The starting design is a nanobody modelled against a largely helical face of a bacterial DUF2019 domain-containing protein, which it meets with all three CDR loops and part of its framework.

Target: MTLEDLVEQFAQNVVAQNEAIFRGDAKTGNKHARKYGAAVDRLFAHGNAGRDALTVLLKHERMDVRVMAAAHLLRYRTVEAKAVLEEAAKGQGLVPFGAQQALKRWEEGTWALDPG

Starting nanobody: QVQLVESGGGLVQPGGSLRLSCAASGFSSPDITIYYMGWFRQAPGQGLEAVAAISPDGGNTYYADSVKGRFTISRDNSKNTLYLQMNSLRAEDTAVYYCAAYIRAISPYLRYEYYWGQGTLVTVSS

Modelled complex:
């Protein structure tokens, strides 16, 4: 499976999660979340080559894909990823709200999930 | 083990008010206080609509345009409970309302999953 294939799997599964949530199918949505997580883990196992491959999604036509890719690239492509999130955060809706929250956590230096 | 249980739905006349509650349990360490929470609704024959969302500390909120100014989301982390105050209700607010809890999808450490309640029916009718 090529890096380009993994990038496409990431994007397709982000879209599919949001579509499943929209129709109220949380179980299917959660499966897609695990799939885009696995795709980005495999991408990042290639080091900088995988990170570079993912950067193409920062210009994706869909805001939900741009925001998700930017969130995963924040640590590695900070300036470009922040710019994407800042632009998305100007919008209205749940995806812009998520961008605002990502930026808040990054600026606070608390880029940690939940204590496991 | 995780549960979200909605209550407070019912029949109300147009212009009336209802307050929905969502009690969270089974969120041990970490507890519910680190989760984003939100309300979603589904009217008959319609898709699911995100109504409102609130950050873990309660400091940031989102509202769909259709409910801005009429609905207020809040949370009480000491009681692990989410609320939706619904004022000036209209017939088009009739739906099953679902509580949801999630950790952010845009964190590099989480591929977030949603936890959903069973729903509570709100009917706005003369």
């Amino acid at each position: 499976m090529t890096l380009e294939d993994l990038v496409e799997q990431f994007a397709q599964n982000v879209v599919a999660q949001n579509e499943a949530i929209f129709r109220g199918d949380a179980k299917t949505g959660n499966k897609h979340a695990r799939k885009y997580g696995a795709a980005v883990d495999r991408l990042f196992a290639h080091g900088n080559a995988g990170r570079d491959a993912l950067t193409v999604l920062l210009k994706h036509e869909r805001m939900d894909v741009r925001v998700m890719a930017a969130a995963h690239l924040l640590r590695y492509r900070t300036v470009e990823a922040k710019a994407v999130l800042e632009e998305a955060a100007k919008g209205q809706g749940l995806v812009p709200f998520g961008a605002q929250q990502a930026l808040k956590r990054w600026e606070e230096g608390t880029w940690a999930l939940d204590p496991g | 083990q995780v549960q979200l249980v909605e209550s407070g739905g019912g029949l109300v006349q147009p212009g009336g008010s209802l307050r929905l509650s969502c009690a969270a349990s089974g969120f041990s360490s970490p507890d519910i206080t680190i989760y984003y929470m939100g309300w979603f609704r589904q009217a008959p024959g319609q898709g699911l609509e995100a109504v409102a969302a609130i950050s873990p500390d309660g400091g940031n909120t989102y509202y769909a345009d259709s409910v801005k100014g009429r609905f207020t989301i809040s949370r009480d982390n000491s009681k692990n409970t989410l609320y939706l105050q619904m004022n000036s209700l209209r017939a088009e607010d009739t739906a099953v309302y679902y509580c949801a809890a999630y950790i952010r999808a845009i964190s590099p450490y989480l591929r977030y999953e949603y936890y959903w309640g069973q729903g509570t029916l709100v009917t706005v009718s003369s």

Numbering is sequential along each chain, not an antibody scheme. Nanobody Y36, N60 and Y62 gather around target F97. In CDR3, R111 and E113 form salt bridges with target D41 and R34, while Y114 rests on target I21. All structures and effects here come from computation, not from experiment. Each mutant is made from, and compared with, the best nanobody so far, called the incumbent.

## Mutant 1

Problem: What does N60->Y + Y62->V + L110->I do across CDR2 and CDR3?

Solution: It is expected to hurt. In the incumbent, N60 hydrogen-bonds to target Q101 and K104, and Y62 covers target G93, L94 and F97. The mutant cannot be placed reliably, so disruption there is only an inference.

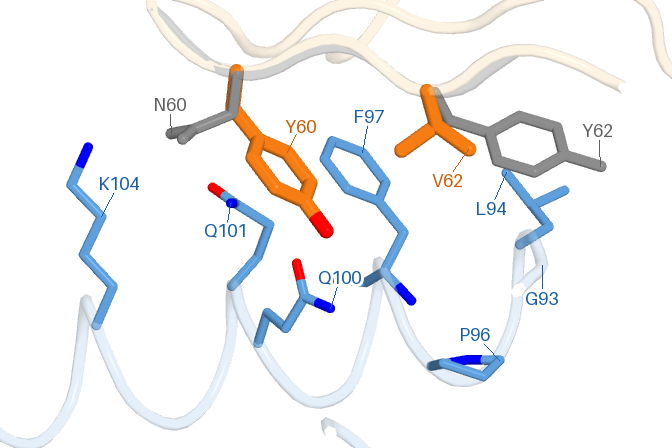
N60->Y + Y62->V near target F97, Q101 and K104, with old side chains gray, new ones orange and target residues blue. The close-ups each come from a single predicted structure, whose polar contacts are dashed; the text follows the consensus of the predictions, so the two can differ.

## Mutant 2

Problem: How does I103->P + I106->T fare in CDR3?

Solution: The pair is expected to help and is carried forward. Position 103 still lacks a steady contact, and 106 still grazes target W111. The pose shifts and nanobody R111 stops packing against target G37, but the contacts do not explain the gain.

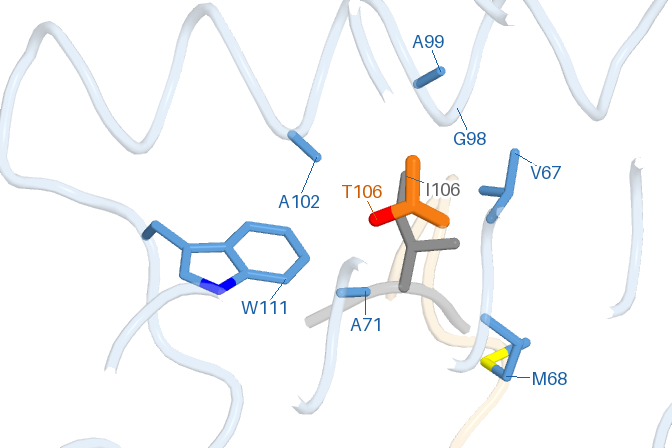
I106->T near target M68, A102 and W111.

## Mutant 3

Problem: What follows from Y62->I + P108->M + Y109->T in CDR2 and CDR3?

Solution: This is expected to hurt badly. No dependable pose emerges. Of the replaced residues, only Y62 has steady contacts, so losing its ring beside target F97 is a plausible cause.

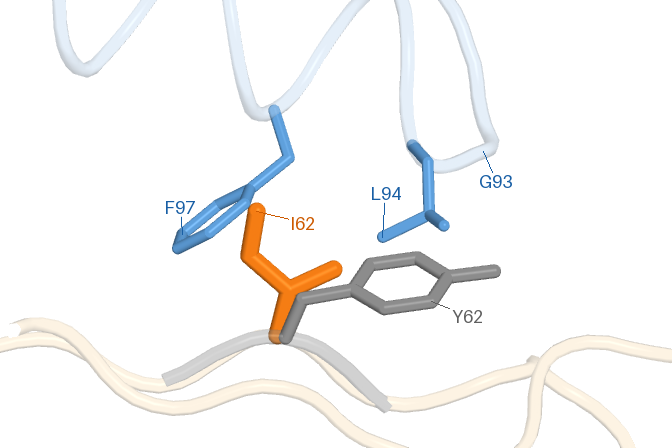
Y62->I beside target G93, L94 and F97.

## Mutant 4

Problem: Does N60->M + Y62->W + R104->S help or hurt?

Solution: It is expected to hurt. M60 keeps the asparagine's packing partners and adds target Q100, while W62 loses target L94. Position 104 has no steady contact either way. The larger ring may fit poorly, though no substitution is isolated.

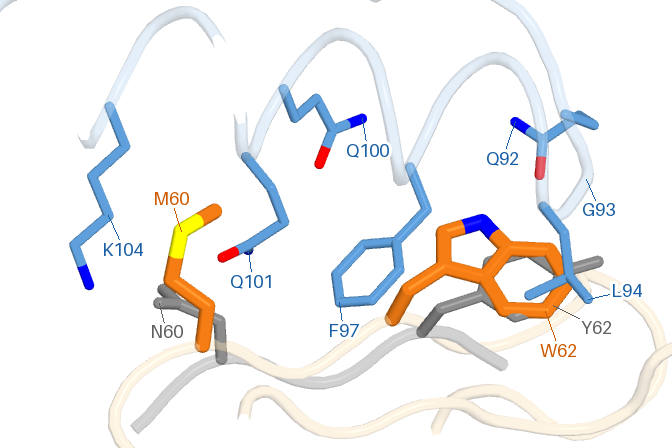
N60->M + Y62->W near target L94, F97 and Q100.

## Mutant 5

Problem: What is the effect of S55->D + T106->I + Y109->R?

Solution: Together they are expected to hurt greatly. Beforehand, S55 in CDR2 brushes target Q101 and R105, T106 brushes target W111, and Y109 has no regular partner. The mutant adds two charges and restores an isoleucine, but its uncertain placement leaves the cause open.

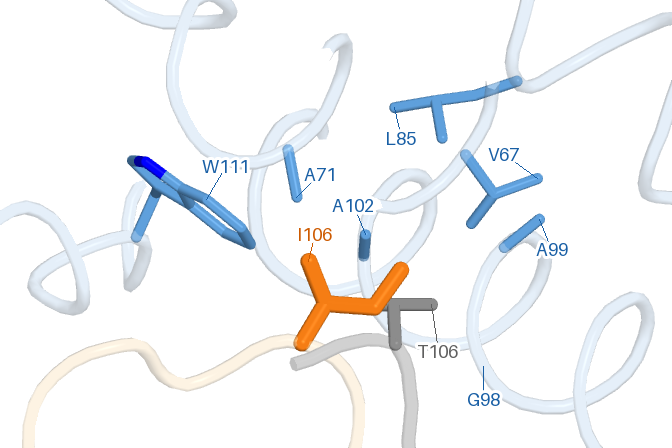
T106->I near target A71, A102 and W111.

## Mutant 6

Problem: How does CDR3 respond to R104->V + Y114->R?

Solution: The change is expected to hurt severely. Y114 had packed against target I21, with a backbone hydrogen bond to target N30. Charged arginine may suit that isoleucine poorly, although there is no trustworthy pose to check.

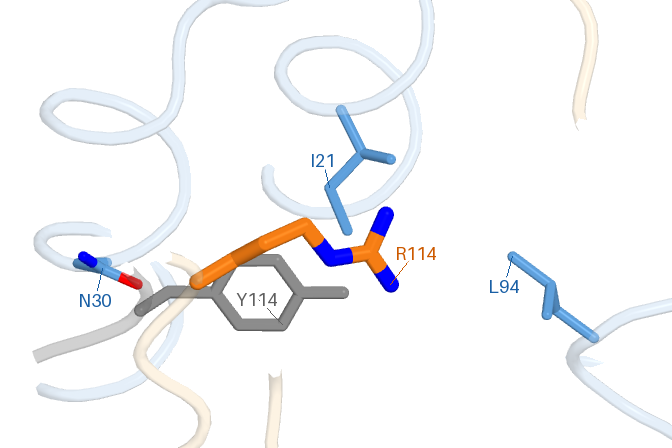
Y114->R near target I21, N30 and L94.

## Mutant 7

Problem: What does R104->L do alone?

Solution: It is expected to help, giving a new incumbent. The arginine has no steady partner, whereas leucine packs against target G98 and Q101. A compact nonpolar side chain apparently settles on this helix better than a long charged one. Serine and valine came with other substitutions, so their own effects are unknown.

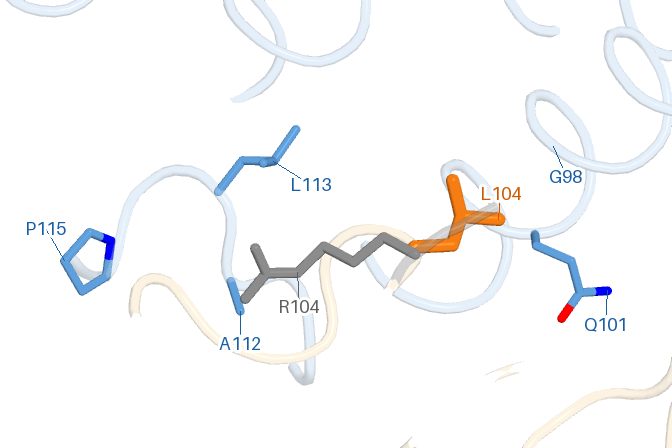
R104->L beside target G98 and Q101.

## Mutant 8

Problem: What happens with P56->N + E113->I in CDR2 and CDR3?

Solution: This pair is expected to hurt badly. Position 56 skims target R105 before and after. I113 still touches target N30 but loses the packing and salt bridge with target R34, a likely cost of removing the charge. Nanobody Y36 also loses a hydrogen bond to target R105, and nanobody Y112 its packing on target H72.

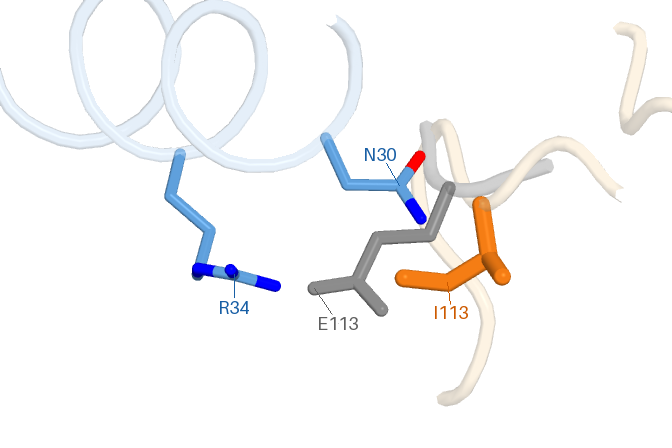
E113->I beside target N30 and R34.

## Mutant 9

Problem: How does N60->Q + R111->V compare with the incumbent?

Solution: It is expected to hurt. Q60 keeps the same packing partners, but short, neutral V111 gives up the salt bridge to target D41 and the hydrogen bond to target G37's backbone. That seems the likelier cause, though contacts with target R105 and L94 also disappear elsewhere.

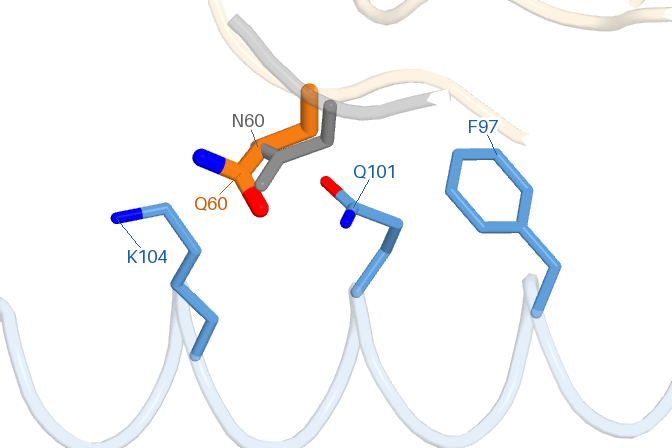
N60->Q beside target F97, Q101 and K104.

## Mutant 10

Problem: What comes of Y102->L + S107->A + Y109->G in CDR3?

Solution: The trio is expected to help, and all three are kept. These positions touch the target lightly at most, before or after, and nanobody Y36 and L104 each lose a contact. Smaller side chains might ease the loop's fit, but the contacts offer no explanation.

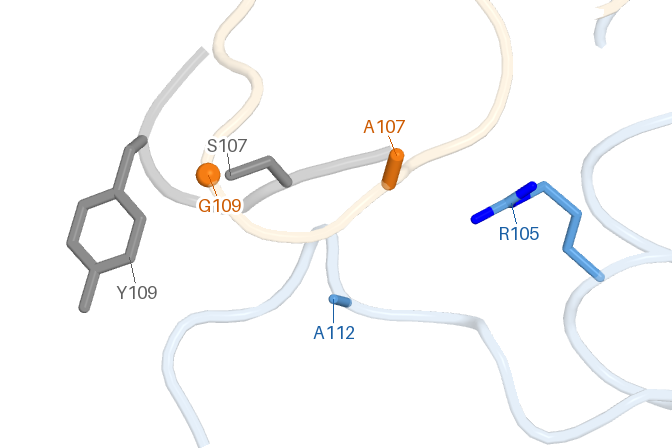
S107->A + Y109->G near target R105 and A112.

## Mutant 11

Problem: Does S55->E + T61->F + L102->P help or hurt?

Solution: It is expected to hurt greatly. E55 gains a salt bridge to target K104, but nanobody N60 stops packing on target Q101 and K104, and nanobody Y63 loses its backbone hydrogen bond to target Q92. Positions 61 and 102 lose their faint contacts. The new charge pair seemingly cannot offset the disturbance.

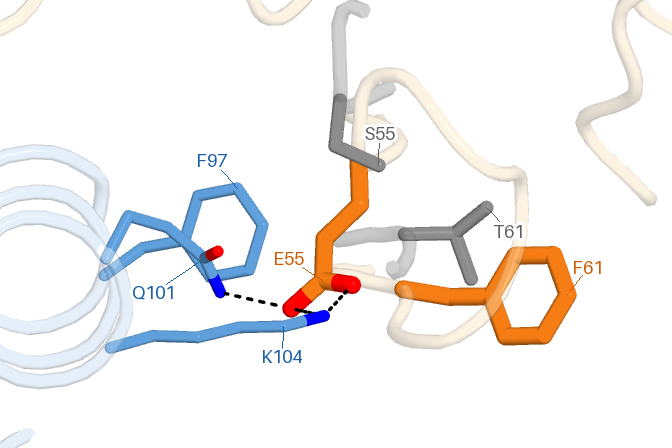
S55->E + T61->F near target F97, Q101 and K104.

## Mutant 12

Problem: What does E113->Y do alone?

Solution: Tyrosine here is expected to hurt. Glutamate packs against target N30 and R34 and pairs with the arginine's charge, while tyrosine merely grazes that asparagine. Framework contacts with target Q92 also vanish. This single substitution supports a preference for an acid opposite target R34.

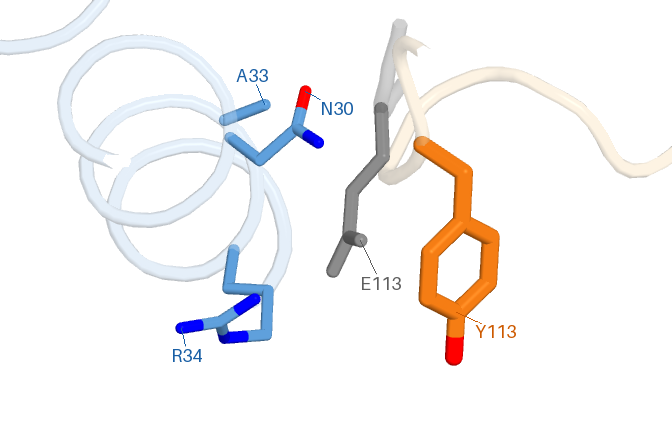
E113->Y near target N30, A33 and R34.

## Mutant 13

Problem: How does A105->S + Y112->H + E113->H fare in CDR3?

Solution: These are expected to hurt severely. Y112 spans target A33, Y36, G37, H72 and L113, hydrogen-bonding to that histidine. The smaller H112 reaches only target A33, R34 and G37, and H113 forfeits the salt bridge. Position 105 stays peripheral, so the other two probably matter more.

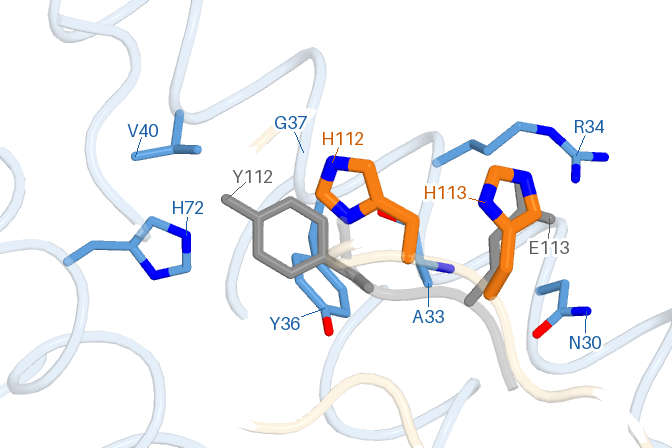
Y112->H + E113->H near target A33, R34, Y36 and H72.

## Mutant 14

Problem: What follows from Y112->I + Y114->D?

Solution: The combination is expected to hurt badly. I112 holds no steady contact. D114 keeps the backbone hydrogen bond to target N30 but trades target I21 for A26. Losing both aromatic surfaces plausibly costs more than the packing gained by nanobody P108 and R111.

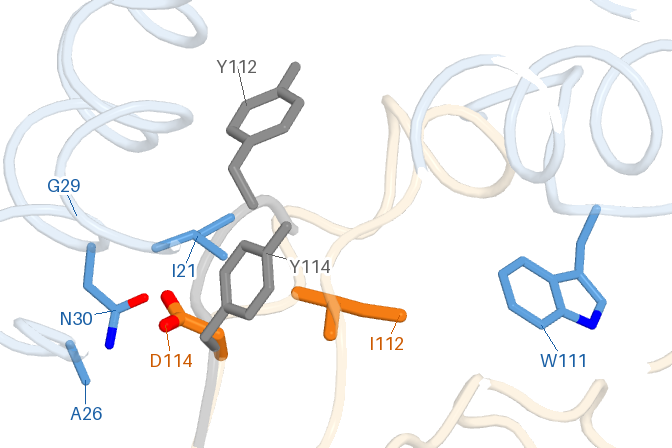
Y112->I + Y114->D near target I21, A26 and N30.

## Mutant 15

Problem: What is the effect of T106->W in CDR3?

Solution: It is expected to make little difference, and the incumbent stays. A backbone hydrogen bond to target R105 gives way to one with target A112, plus packing on target M68, A71, A102 and L113. The ring appears to fit, yet more contact brings no clear predicted gain.

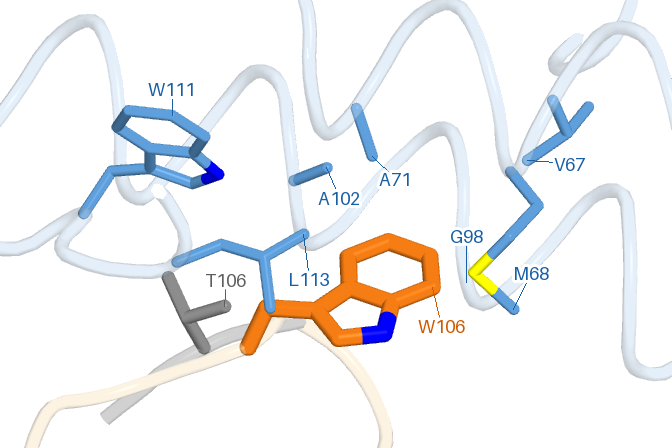
T106->W near target M68, A71, A102 and L113.

## The resulting design

Mutant 10 is the overall best, predicted to be far better than the start. It carries Y102->L + I103->P + R104->L + I106->T + S107->A + Y109->G, all in CDR3.

Final nanobody: QVQLVESGGGLVQPGGSLRLSCAASGFSSPDITIYYMGWFRQAPGQGLEAVAAISPDGGNTYYADSVKGRFTISRDNSKNTLYLQMNSLRAEDTAVYYCAALPLATAPGLRYEYYWGQGTLVTVSS

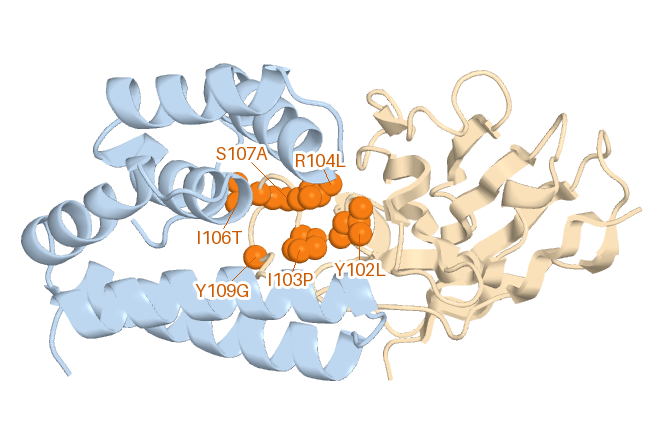
The final complex, with the target pale blue, the nanobody pale orange and side chains that differ from the start as orange spheres.

The predictions favor a binder that surrounds target F97 with its own Y36, N60, Y62 and a nonpolar L104. In CDR3, they favor basic R111 opposite target D41, acidic E113 opposite target R34, and aromatic Y112 and Y114 against target H72 and I21. Framework F40, L48, A50 and W116 add nonpolar packing, and binder position 106 accepts threonine or tryptophan.

The preferences for L104 and E113 rest on single substitutions, while the others are inferred from combined changes or contacts. The predictions disfavor removing either salt bridge, replacing the binder's tyrosines at 62, 112 or 114, or gaining a new contact at the expense of those around CDR2.